Isopentenyl-diphosphate delta-isomerase from Bacteroidales poses a problem of mixed chemistry. At this site, aliphatic and aromatic side chains lie among acidic groups and polar loops, so a binder has to cover nonpolar surface without stranding groups that would otherwise pair with water. The binder here is a helical miniprotein of 79 residues.

Target sequence: MENIATVSHEDQITGYAQKLLVHQQGLLHRAFSVVIFNSAGEILMQKRAATKYHSGGLWTNTCCSHLVEGKDMENYMHERLKHEMGFDCELQFAFSFHYTANFDNGLIENEIDHVYTGKWNGTPLPDPSEADDYRWATLDEIKAEMKNSPDSFTYWFKEIIFRLSSL

Starting binder sequence: QTVEEAIERIARYMPESQREFFKKVVRNIAKRYGDDGEEEIIALLQYIEERLEKFRARGASPEELAEVAFDILDIMFGR

A model of the two together, with the target as the first chain:
Amino acid sequence: MENIATVSHEDQITGYAQKLLVHQQGLLHRAFSVVIFNSAGEILMQKRAATKYHSGGLWTNTCCSHLVEGKDMENYMHERLKHEMGFDCELQFAFSFHYTANFDNGLIENEIDHVYTGKWNGTPLPDPSEADDYRWATLDEIKAEMKNSPDSFTYWFKEIIFRLSSL
Amino acid sequence: QTVEEAIERIARYMPESQREFFKKVVRNIAKRYGDDGEEEIIALLQYIEERLEKFRARGASPEELAEVAFDILDIMFGR
């Protein structure tokens, strides 16, 4: 497994560590999230592959990942977007946020997520090992669905939608 | 100790109907990371087994234990 980038509170890379260690000790680390809009203002969501995980079928943003050792973040975002969803486009930094969670299973999330947006109007080709489905939906539709079925969405996607709604 | 040995031990905590699915999920993860990831996957599976035993000791059902195992995998590999 690739090591993920640890960061200071000032969002400076401080090193790299194994995913399990990062989540056991709650080490502050960097992730990125891509959110693609079409010309109608709809957000492209992916549905995580059910065959990959028991909780498969959760909806999330267009793509995301931890920043891994040996990868330039800008290049890696485009690499991941192409791998997961079968397309690429220009991306612009929107905002970052700090997220923490203590899970009942003993793992700890402690990350700074860098959110990038892009515009694209095609039909994605999700990699079936990463995603089972995709859907275009407006911000208002997604917010309503999250209110009614919050457990159908990843925790970071809920945070991203909350912050996008506050702009 | 091998990934397969760890998979077999953890699967026994689950309902029989979910065991083959769990094994398939972990084997796909192991295939994705190859020999270079084997030590890390074994460490993760040992962590899962430790957590399942603690939940079992508190009275968790096999169905609840399967949920714990899959939630850990989701946190680790959901990004």
């Amino acid at each position: 497994m690739e090591n993920i980038a640890t960061v200071s509170h000032e969002d400076q890379i401080t090193g790299y560590a194994q995913k399990l260690l990062v989540h056991q000790q709650g080490l502050l680390h960097r992730a990125f999230s891509v959110v693609i809009f079409n010309s109608a203002g709809e957000i492209l969501m992916q549905k995580r592959a059910a065959t990959k995980y028991h909780s498969g079928g959760l909806w999330t943003n267009t793509c995301c990942s931890h920043l891994v050792e040996g990868k330039d973040m800008e290049n890696y975002m485009h690499e991941r977007l192409k791998h997961e969803m079968g397309f690429d486009c220009e991306l612009q930094f929107a905002f970052s946020f700090h997220y923490t969670a203590n899970f009942d299973n003993g793992l700890i999330e402690n990350e700074i997520d860098h959110v990038y947006t892009g515009k694209w109007n095609g039909t994605p080709l999700p990699d079936p090992s990463e995603a089972d489905d995709y859907r275009w939906a407006t911000l208002d539709e997604i917010k309503a669905e999250m209110k009614n079925s919050p457990d159908s969405f990843t925790y970071w996607f809920k945070e991203i939608i909350f912050r996008l709604s506050s702009l | 100790q091998t990934v397969e040995e760890a998979i077999e031990r953890i699967a026994r905590y689950m309902p029989e109907s979910q065991r083959e699915f769990f094994k398939k999920v972990v084997r796909n993860i192991a295939k994705r990371y190859g020999d270079d990831g084997e030590e890390e996957i074994i460490a993760l599976l040992q962590y899962i087994e430790e957590r399942l035993e603690k939940f079992r000791a508190r009275g968790a059902s096999p169905e609840e234990l399967a949920e714990v195992a899959f939630d850990i995998l989701d946190i680790m590999f959901g990004r």

All structures are computed, so read every effect on binding as a prediction rather than a measurement.

## Mutant 1: R51→Q

In helix 3 of the binder, R51 hydrogen-bonds to the backbone of target N105. Glutamine is predicted to boost binding, and this mutant becomes the running best.

Q51 rests against N105 without that bond. Elsewhere, binder I29 and F55 pick up target Y53 and D104 respectively, while some other contacts lapse. A shorter, neutral side chain may let the helix settle better against this loop.

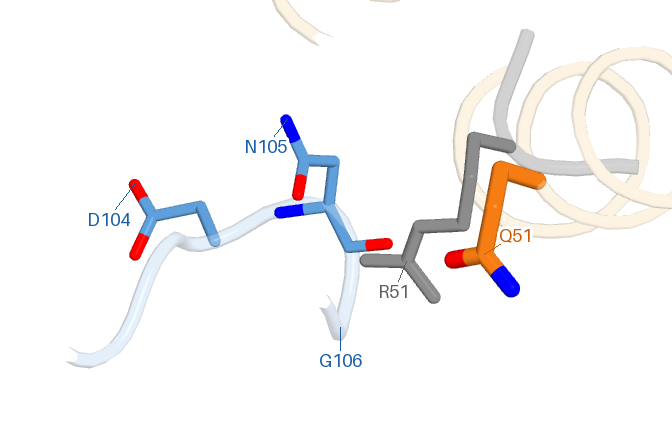
R51→Q beside target D104, N105 and G106, with the old side chain in gray, the new one in orange and target residues in blue. The close-ups each come from a single predicted structure, whose polar contacts are dashed; the discussion ignores those that don't recur across predictions.

## Mutant 2: F55→H and M76→I

Binder F55, in helix 3, lies against target D104 and N105, while M76, in helix 4, touches target K19 and L20. Together the replacements are predicted to boost binding, and both are carried forward.

H55 hydrogen-bonds to the D104 backbone, and I76 adds target H23 and L107 to the methionine's contacts. A polar ring plausibly suits the loop and a branched hydrocarbon the nonpolar patch, but their contributions cannot be separated.

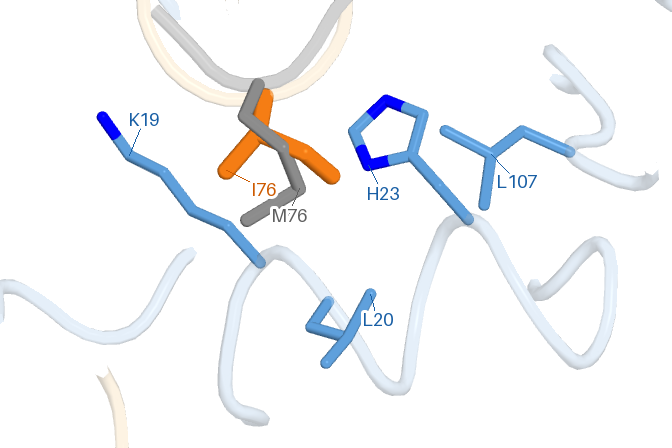
M76→I among target K19, L20, H23 and L107.

## Mutant 3: Y47→K and R79→G

Binder Y47, in helix 3, covers target L20, Q24 and L107 and hydrogen-bonds to the N105 backbone. The binder's last residue, R79, contacts target A31, H66 and W156 and forms salt bridges with E111 and D113. This pair is predicted to diminish binding sharply and is dropped.

The mutant cannot be placed reliably on the target. Losing aromatic packing and charge pairing at once probably removes too much support.

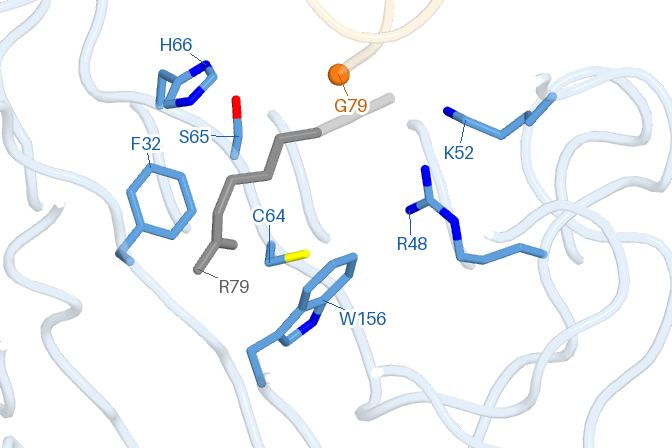
R79→G near target R48, C64, S65, H66 and W156.

## Mutant 4: Y47→F

This replacement removes only the hydroxyl from binder Y47, the residue that spans target L20, Q24 and L107 and bonds to N105. Predicted binding is essentially unchanged, so tyrosine stays.

F47 loses the hydrogen bond but keeps the packing and adds target G106. The hydroxyl appears dispensable while a ring remains.

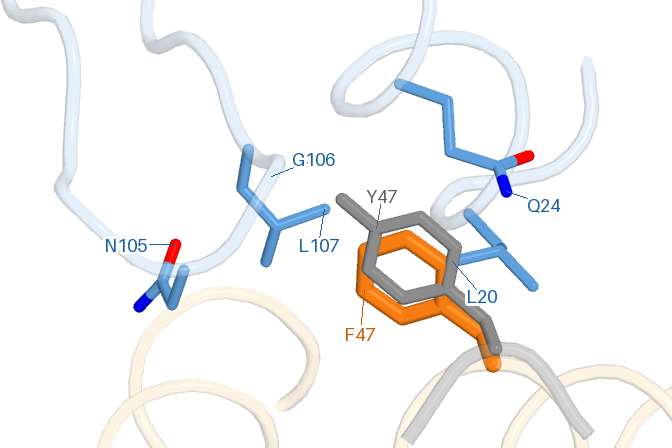
Y47→F with target L20, Q24, N105, G106 and L107.

## Mutant 5: I29→M and R79→Q

In the running best, I29 of helix 2 has no stable target contact, whereas R79 pairs with target E111 and D113. The combination is predicted to diminish binding, and neither replacement is kept.

M29 also finds no lasting partner. Q79 hydrogen-bonds to target H66 but has no salt bridges, which makes the lost charge the likelier cause.

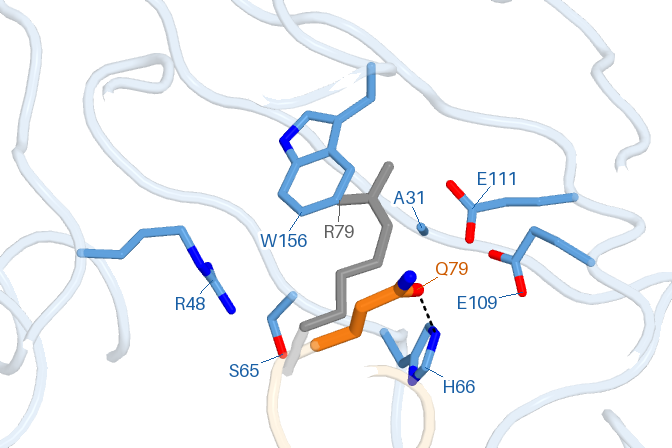
R79→Q near target A31, H66, E111 and W156.

## Mutant 6: D74→F and R79→Y

Binder D74, in helix 4, touches target H54 and hydrogen-bonds to the side chain and backbone of S55. R79 occupies the target's acidic pocket at E111 and D113. Aromatic rings at both positions are predicted to diminish binding greatly, and the running best stands.

F74 meets target R48 and W156, while Y79 only grazes K52. The new packing apparently fails to offset the lost polar interactions, though either replacement could contribute.

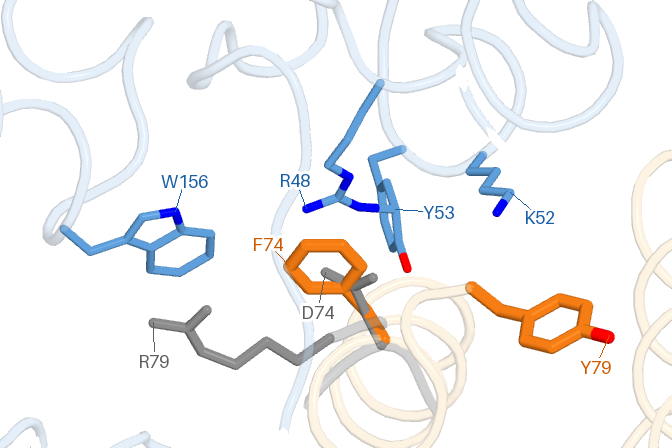
D74→F and R79→Y near target R48, K52, Y53 and W156, with the old binder overlaid on the new pose.

## Mutant 7: V68→Q and I76→K

Along binder helix 4, V68 brushes target N105, and I76 nestles among target K19, L20, H23 and L107. Predicted binding is severely diminished, so both replacements are discarded.

No dependable bound arrangement emerges. Lysine would bring a charge onto the target's leucines and close to K19, a plausible penalty, although Q68 may share the blame.

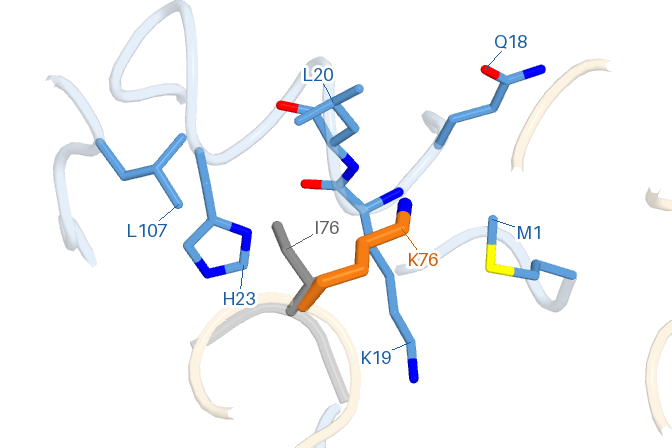
I76→K near target K19, L20, H23 and L107, with the mutant overlaid on the earlier design's pose.

## Mutant 8: V68→Y

Binder V68, with its glancing contact to target N105, now changes alone. Tyrosine is predicted to diminish binding steeply, and valine is retained.

Y68 merely skims target D104 and N105, so the contacts do not explain the loss. The larger ring may disturb the binder's own packing.

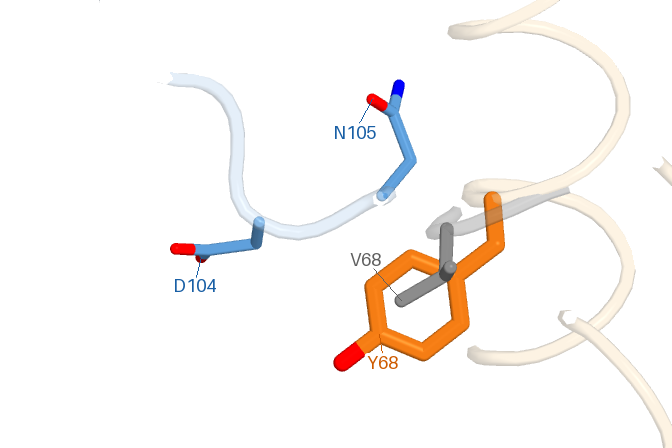
V68→Y beside target D104 and N105.

## Mutant 9: R79→L

Leucine takes the place of the binder arginine that reaches past target H66 and W156 to E111 and D113. On its own, this is predicted to diminish binding markedly, and it is not kept.

L79 makes only faint contacts, and a new salt bridge from binder D74 to target R48 does not compensate. The pocket seems to need reach and positive charge, which leucine lacks.

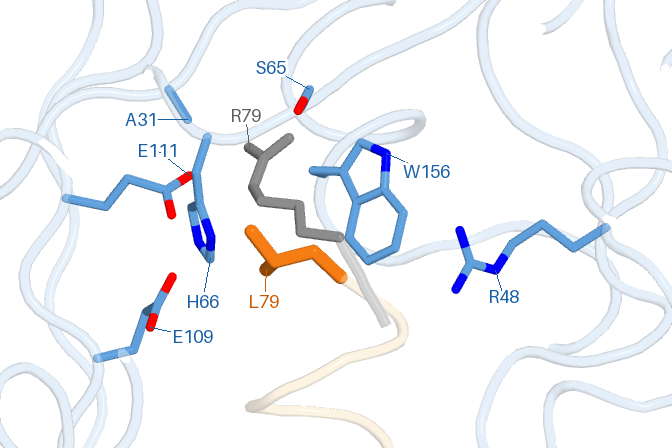
R79→L near target R48, H66, E109, E111 and W156.

## Mutant 10: D71→E

Binder D71, in helix 4, is just within reach of target H54 and N105. Lengthening it leaves predicted binding about level, and the running best is unchanged.

E71 hydrogen-bonds to N105. That bond may gain little over the ones both groups could make with water.

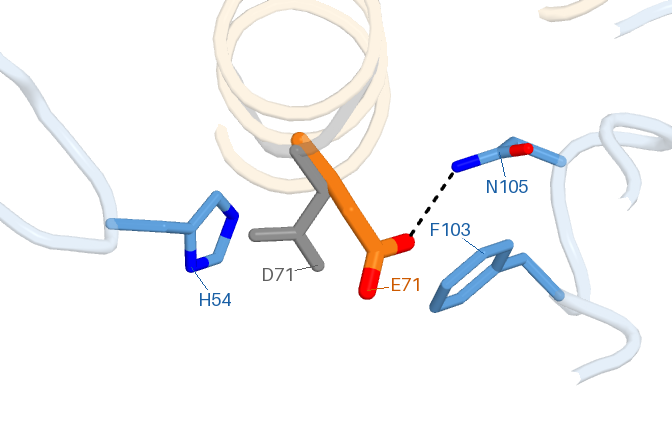
D71→E with target H54, F103 and N105.

## Mutant 11: I72→Q

Binder I72, also in helix 4, sits against target N105 and L107. With glutamine here, binding is predicted to diminish drastically, so isoleucine stays.

The modeled complex is too uncertain to assign contacts. An amide is probably a poor substitute for hydrocarbon against L107.

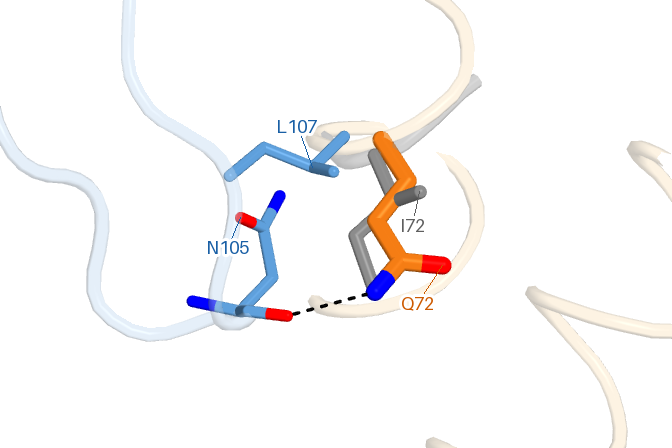
I72→Q beside target N105 and L107.

## Mutant 12: R79→K

Lysine replaces binder R79, the partner of target E111 and D113. Little change in binding is predicted, and arginine remains.

K79 keeps the salt bridge to E111 and lies along target C64, S65, H66 and W156. Set against the leucine result, this suggests that a long, positive side chain matters more than arginine's particular shape.

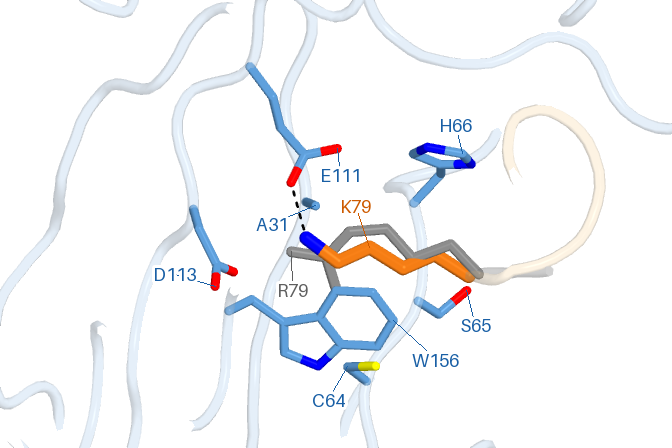
R79→K among target C64, S65, H66, E111, D113 and W156.

## Mutant 13: D74→L

Binder D74, which touches target H54 and hydrogen-bonds to S55, gives way to a hydrocarbon of similar shape. The replacement is predicted to boost binding and joins the running best.

L74 packs against target L58 and W156, and binder I75 gains target Y155. Burying this nonpolar surface seems worth more than the bonds to S55. It also hints that mutant 6 suffers from losing R79, although phenylalanine is not tested alone.

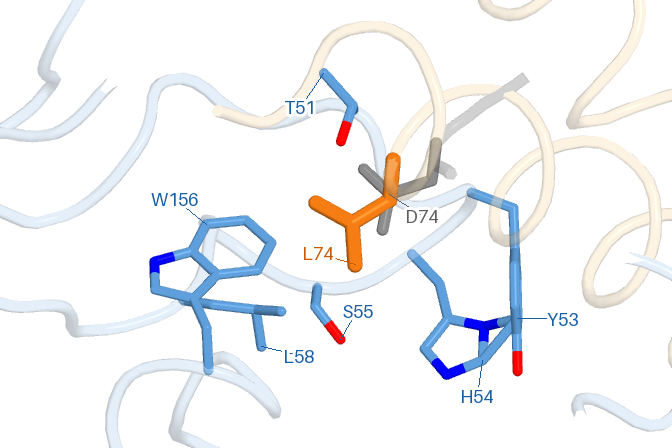
D74→L with target H54, S55, L58 and W156.

## Mutant 14: E67→A and R79→Y

Binder E67, in helix 4, has no persistent target partner. R79 now contacts target A31, S65, H66 and W156 and pairs with E111. These replacements are predicted to diminish binding and are set aside.

A67 remains unengaged. Y79 touches E111 and W156 without a salt bridge, and the backbone of binder G78 loses its hydrogen bond to target R48. Despite new contacts elsewhere, the missing charge is again the probable cost.

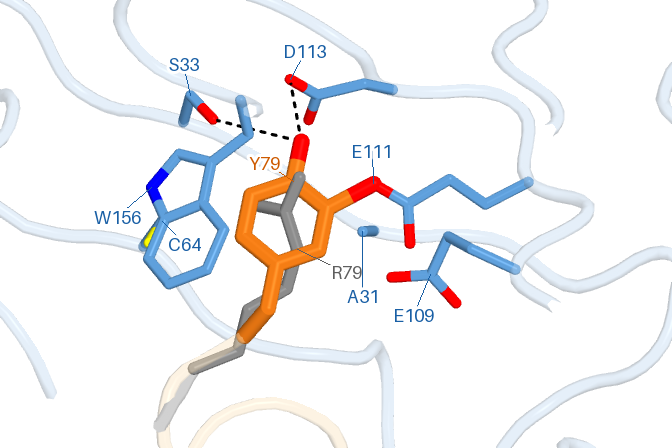
R79→Y near target A31, E111, D113 and W156.

## Mutant 15: Y47→H and D71→E

Binder Y47 lies over target L20, Q24 and L107 and bonds to the backbone of N105, a residue that binder D71 scarcely reaches. A boost in binding is predicted, and both replacements are adopted.

H47 preserves the tyrosine's contacts, touches target G106 and adds a hydrogen bond to Q24. E71 bonds to N105, and binder R58 gains a salt bridge with target D104. Since D71→E alone makes little difference in an earlier background, the polar ring may be the main contributor, but it is never isolated.

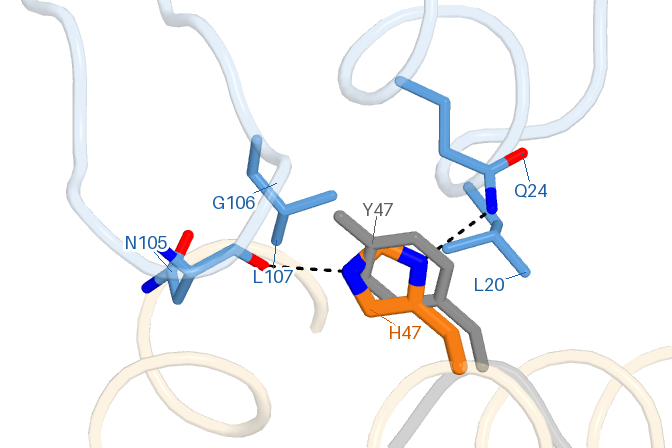
Y47→H with target L20, Q24, N105, G106 and L107.

## What the target favors

Mutant 15 is the overall best and is predicted to bind far better than the start, with a confidently modeled interface. It carries Y47→H, R51→Q, F55→H, D71→E, D74→L and M76→I.

Final binder sequence: QTVEEAIERIARYMPESQREFFKKVVRNIAKRYGDDGEEEIIALLQHIEEQLEKHRARGASPEELAEVAFEILLIIFGR

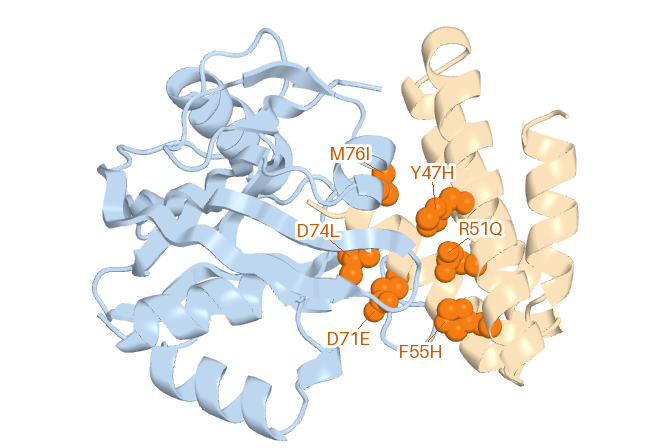
The final complex, with the target in pale blue, the binder in pale orange and side chains that differ from the start as orange spheres.

The predictions favor an aliphatic face on binder helix 4, with I72, I75 and I76 covering the target patch around L20, H23, F103 and L107, and L74 meeting target L58, Y155 and W156. At binder position 79, they favor arginine or lysine reaching target E111.

On helix 3, the preference is for a ring at position 47, over target L20 and L107, and polar side chains such as Q51 and H55 along the target's D104–N105 loop. The models argue against an uncharged residue at binder position 79, polar or charged residues at 72 and probably 76, and a bulky ring at 68.